A serine at the end of a helix, just ahead of a loop holding two cysteines, marks this site on an HNH domain-containing protein. The binder is a nanobody. All structures and binding outcomes here are computed, not measured.

Target sequence: MTDKELDHYNKQQYKKMLAKIKEDSGCVDCGISNHIILDFDHIRDKKYNVSRMIHDGFSWKAIKKEIEKCEVVCANCHRIRTHNRLAG

Starting nanobody: QVQLVESGGGLVQAGGSLRLSCAASGSTSNILVMGWYRQAPGKQREVVATSRIGVGPQYADSVKGRFTISRDNDKNTVDLQMNNLKPEDTADYYCRAARRLSPGIYISYWGQGTQVTVSS

The predicted pose of the binder on its target:
């Protein structure tokens, strides 16, 4: 397996692992479980955008550490949470 | 693994009352959210009422003032008192528990549902 093939394999595995984490959690606020519409919403100390970390070449350990700062929410609930934080 | 068992559904006349009960069993430590959700035929499941640790109860606008959620964290139960029922409340009602396994890692569990039918 070439280095390029191994990198591609790891990225695909990490995508599957993220999808499962999202599906198992469901949206913390509303409970919808379709991972396609689920985001990681930071509740503290955001350092990275979790959705980009796989593409940017981060290790699984780094991705998991960032996820520890998050709750899984659907796009609608994420927008509501963001609005409420800006309002105060 | 958490198992959720709902009870209390049935047929009731408009204006009447029902109390739904849900009990969680199995690995019930660190349940963050318990709540009630409903799905009418041909519609998407919607939140009815939730109880999250550290936050007061939350209700859908359509049920505020009529429904009351109550949660017993020691028994891992969540009840929904439904008063002044309307035909629009007819749906399958589902209990949900969201359990935190570790920081950032959550699992949702769902009950099998209990039918509420409100006749005019």

Numbering is sequential along each chain, not by an antibody scheme. The serine is the target's S25, and the loop spans G26 to G31. The nanobody meets this stretch mainly through CDR3, where all the mutations lie. Each trial is compared with the parent sequence, the best design so far.

## Trial 1

Does the S108Q variant bind the target less well than the parent sequence?

Prediction: No, about as well. S108 hydrogen-bonds to the backbone of target D24 and S25. Glutamine keeps the D24 bond, packs against S25 and G31, and bonds to G31's backbone instead of S25's. The exchange seems even, and the parent stays.

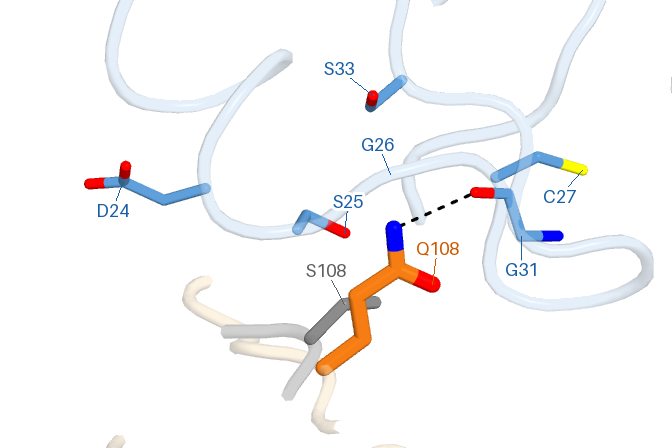
S108Q near target D24, S25 and G31, with the old side chain gray, the new one orange and target residues blue. Each close-up shows one of several predicted models, with close polar atoms joined by dashes; the description keeps to bonds found in a majority of the models.

## Trial 2

Up, down or flat: binding after R96Y+I107L?

Prediction: Sharply down, with no reliable binding pose. R96 normally hydrogen-bonds to the backbone of target C27 and V28, while I107 only grazes D24 and S25. Losing arginine is the likelier cause, though the pair cannot be separated.

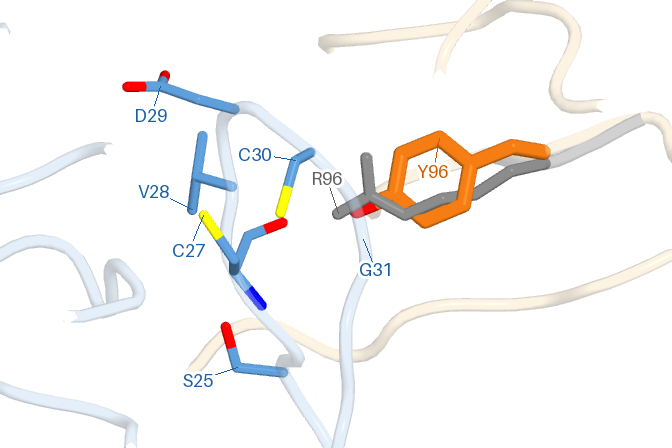
R96Y overlaid on the parent's pose, beside target C27, V28 and G31.

## Trial 3

What is G104E likely to do to binding?

Prediction: Likely diminish it greatly. G104 brushes target I67, E68 and C70, and the variant finds no dependable placement. Glutamate may crowd this spot or be repelled by E68.

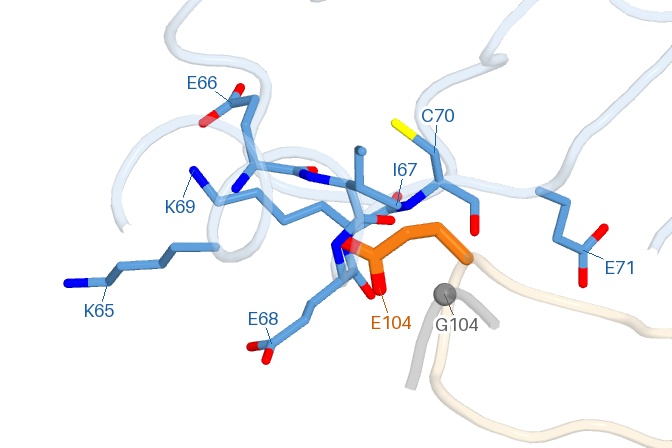
G104E laid onto the parent's pose, near target I67, E68 and C70.

## Trial 4

If P103W were made, would binding suffer?

Prediction: Yes, it would suffer. P103 rests against target E68, and with tryptophan the pose becomes uncertain. Proline restricts its own backbone, so it may help shape CDR3.

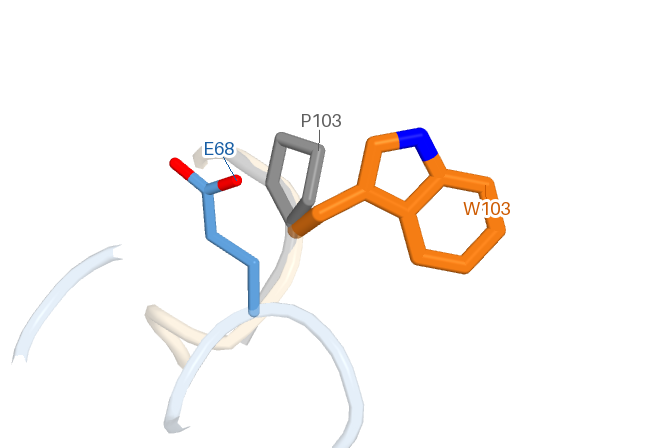
P103W beside target E68.

## Trial 5

Does R96K+I105M bind less well than the parent sequence?

Prediction: Yes, far less well. In the parent, R96 holds the target loop and I105 packs against target I21. Although both mutations are conservative, no convincing complex emerges, and either could be responsible.

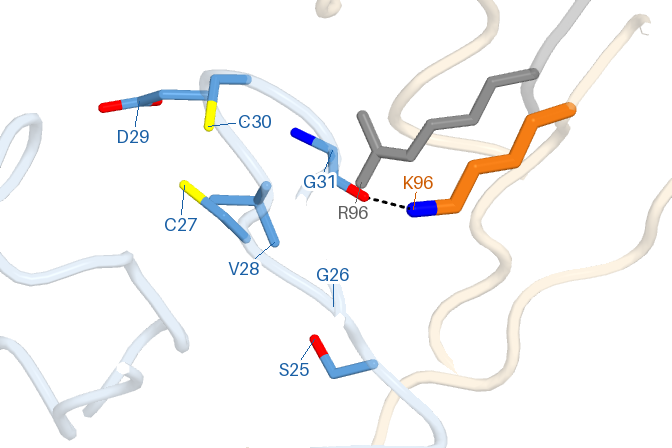
R96K beside target C27, V28 and G31.

## Trial 6

Does binding go up, go down or stay flat after P103N?

Prediction: Down. Asparagine, like tryptophan, leaves the pose in doubt where proline lay against target E68. Two such different replacements faring poorly suggests that proline itself matters.

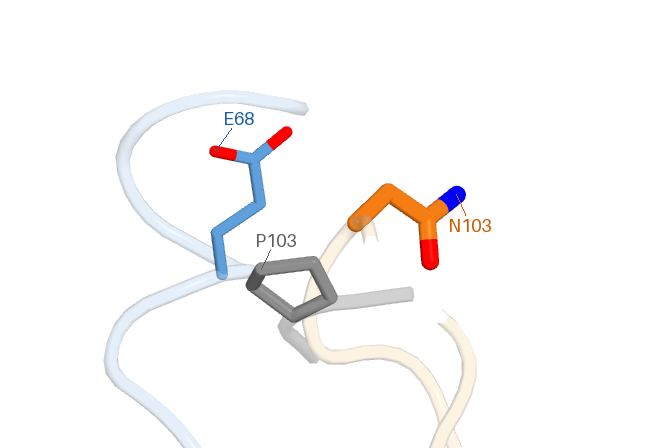
P103N next to target E68.

## Trial 7

What is A98L likely to do to binding?

Prediction: Likely enhance it greatly. Alanine makes no steady contact, whereas leucine packs against target S25 and V28, plausibly filling a gap with nonpolar surface. R96 gains a bond to the S25 backbone and leaves G31, while Y106 stops packing on target V28 and E71. A98L joins the parent sequence.

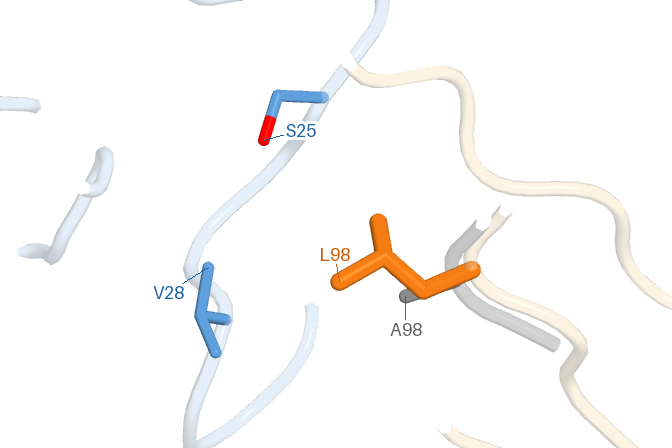
A98L with target S25 and V28.

## Trial 8

Would binding suffer if S108K were made?

Prediction: Yes, severely. Serine's backbone contacts with target D24 and S25 give way to an unresolved pose. Glutamine was tolerated, so length alone is an unlikely cause; positive charge may not suit this spot.

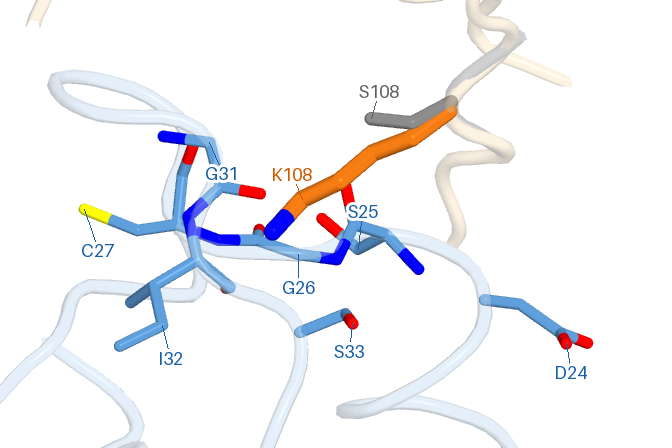
S108K superimposed on the parent's pose, near target D24, S25 and G31.

## Trial 9

Does Y106Q bind less well than the parent sequence?

Prediction: No, roughly as well. Glutamine loses tyrosine's packing against target S25 but keeps the backbone-to-backbone hydrogen bond with it. The tyrosine ring appears dispensable, though the parent is unchanged.

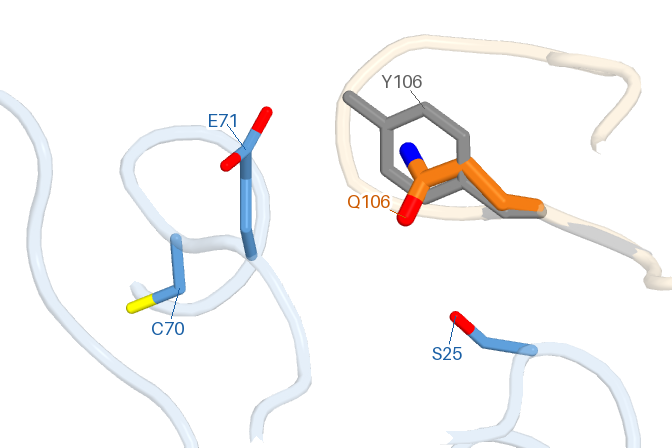
Y106Q near target S25, C70 and E71.

## Trial 10

Up, down or flat: binding after P103H?

Prediction: Far down. Histidine packs against target E68 just as proline does, so the contacts do not explain the drop. A role for proline in shaping CDR3 remains plausible.

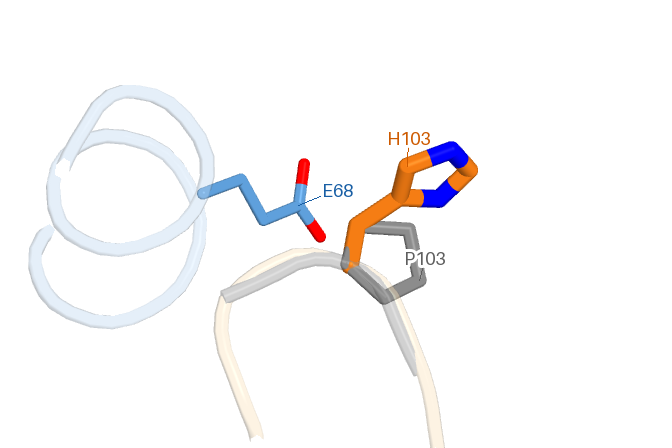
P103H alongside target E68.

## Trial 11

What is Y106H likely to do to binding?

Prediction: Likely enhance it. Histidine retains both the backbone bond and the packing with target S25. The smaller ring may fit better, but the contacts reveal no reason for the gain. Y106H is carried forward.

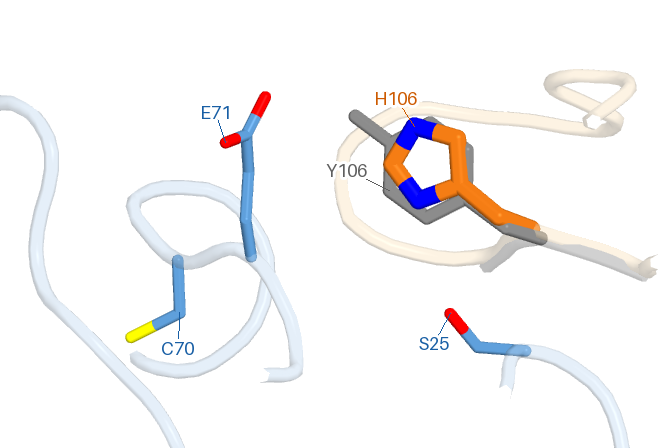
Y106H near target S25, C70 and E71.

## Trial 12

If R96K were made alone, would binding suffer?

Prediction: Yes, badly. Arginine bonds to the backbone of target S25, C27 and V28, while lysine merely skims C27, V28 and G31. The charge is the same, so the difference probably lies in arginine's broad guanidinium group, which can reach several carbonyls at once.

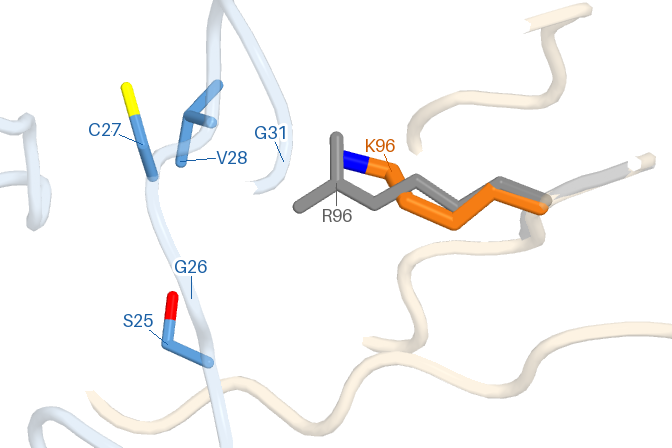
R96K facing target S25, C27, V28 and G31.

## Trial 13

Does S108N bind less well than the parent sequence?

Prediction: Yes, less well. Asparagine keeps the bond to target D24 and touches S25, but makes neither serine's bond to S25 nor glutamine's to G31. It may be the wrong length for both. R96 also trades its S25 bond for packing on G31.

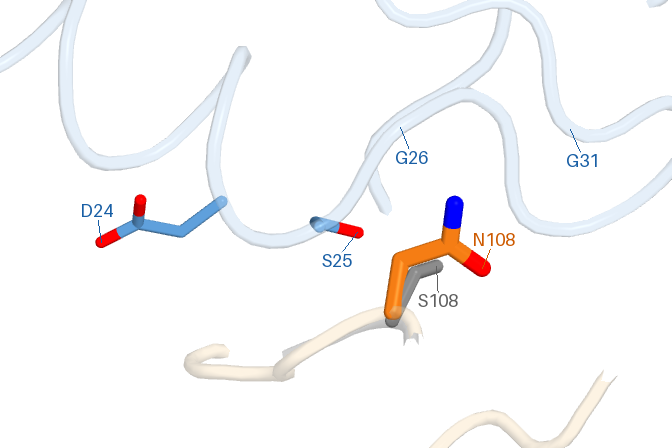
S108N near target D24, S25 and G31.

## Trial 14

After R96D, is binding up, down or flat?

Prediction: Steeply down, with no trustworthy pose. Aspartate is short and negative, and cannot donate the hydrogen bonds arginine offers the backbone of target S25, C27 and V28.

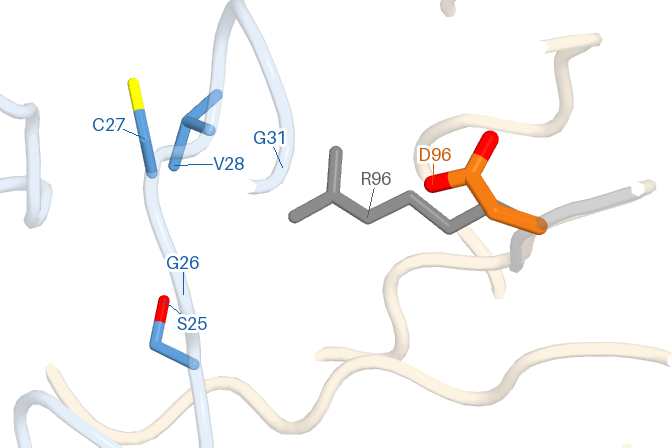
R96D placed on the parent's pose, beside target S25, C27 and V28.

## Trial 15

What is I107K+S108Q likely to do to binding?

Prediction: Likely enhance it. Where isoleucine barely reached target D24, lysine packs against it and forms a salt bridge. Q108 again bonds to the backbone of target D24 and G31, and R96 exchanges its S25 bond for packing on G31. S108Q alone was neutral in an earlier parent, which hints at the salt bridge, but I107K is untested alone. Both mutations enter the parent sequence.

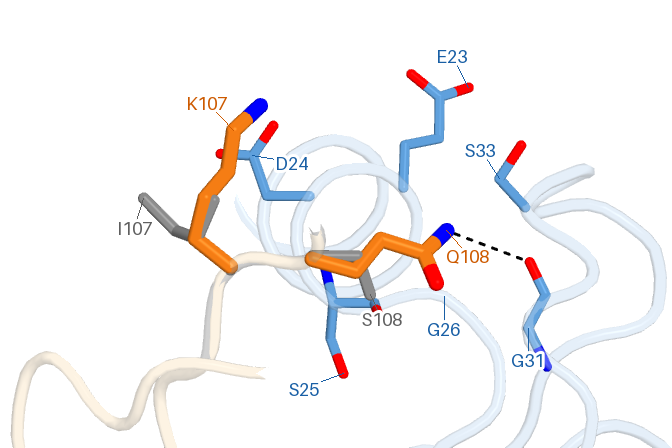
I107K+S108Q with target D24, S25 and G31.

## Trial 16

Would binding suffer if L98K were made?

Prediction: Yes, greatly. Lysine still touches target S25 and adds a hydrogen bond to it, but loses leucine's packing on V28. R96 also shifts from G31 to the S25 backbone. The new polar contacts apparently cannot replace a nonpolar partner for valine.

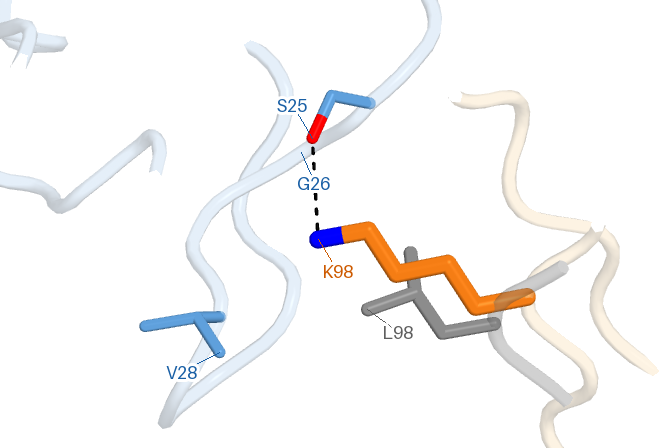
L98K beside target S25 and V28.

## Trial 17

Does I105F bind less well than the parent sequence?

Prediction: No, about equally well. Phenylalanine keeps isoleucine's contact with target I21 and extends to K64 and I67. The wider contact brings no clear benefit, so isoleucine stays.

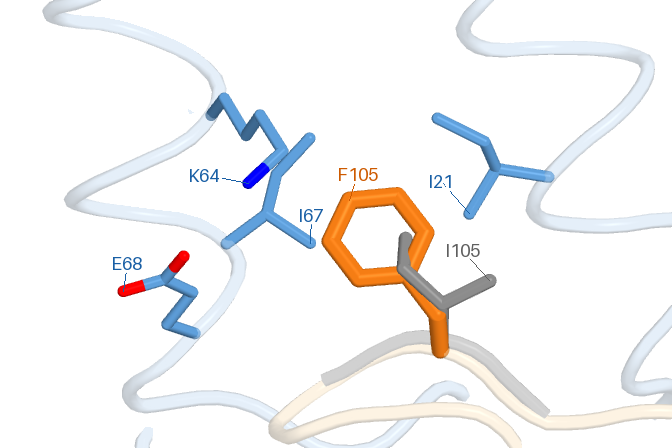
I105F among target I21, K64 and I67.

## Trial 18

Up, down or flat: binding after R96K in the current parent?

Prediction: Down. Lysine bonds to the backbone of target V28 but loses arginine's C27 bond and G31 packing. Framework Y37 gains a bond to the backbone of target D29, while K107 stops packing on D24. Lysine again seems to replace arginine only in part.

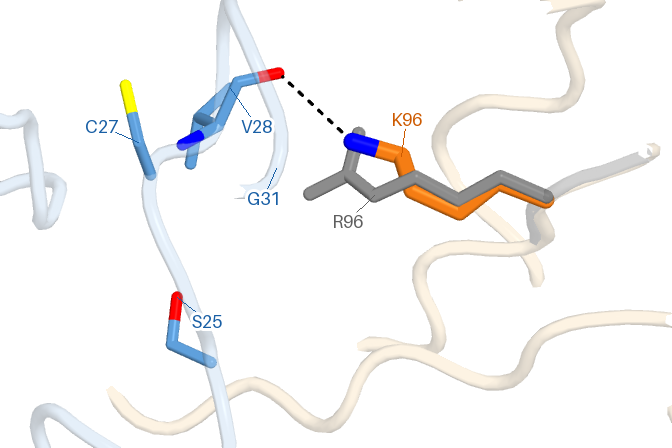
R96K near target C27, V28 and G31.

## What the predictions favor

The best design is A98L+Y106H+I107K+S108Q, with a confidently modelled interface and much better predicted binding than the start.

Final nanobody: QVQLVESGGGLVQAGGSLRLSCAASGSTSNILVMGWYRQAPGKQREVVATSRIGVGPQYADSVKGRFTISRDNDKNTVDLQMNNLKPEDTADYYCRALRRLSPGIHKQYWGQGTQVTVSS

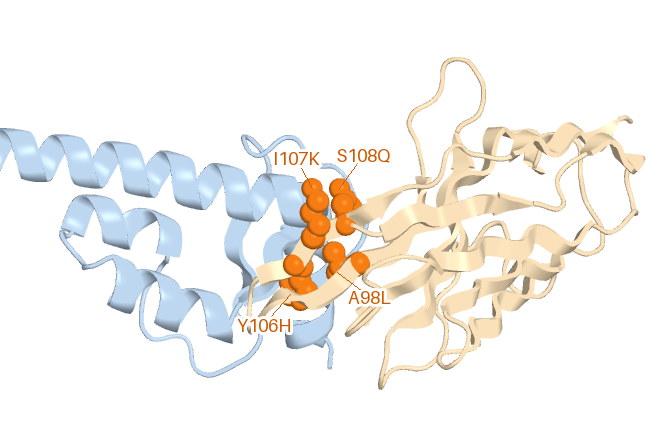
The final complex, with the target pale blue, the nanobody pale orange and the mutated side chains as orange spheres.

The predictions favor a binder that grips the target's backbone from D24 to G31. Arginine at binder position 96 bonds to C27 and V28, and nonpolar leucine at 98 covers S25 and V28. Positions 106 and 108 pair backbone to backbone with S25 and D24. Histidine does best at 106, and serine or glutamine suits 108. Lysine at 107, tested together with Q108, meets the charge of D24.

Toward the edge, the models prefer proline at 103, glycine at 104, and isoleucine or phenylalanine at 105 against target I21. The binder's Y37 and W110 rest on target C30 and G31, and its R52 forms a salt bridge with E71 despite the nearby target R81, but these three positions are untested.

The mutations to avoid, by these predictions, are replacements of R96 (even by lysine) or P103, glutamate at 104, lysine at 98, and lysine or asparagine at 108.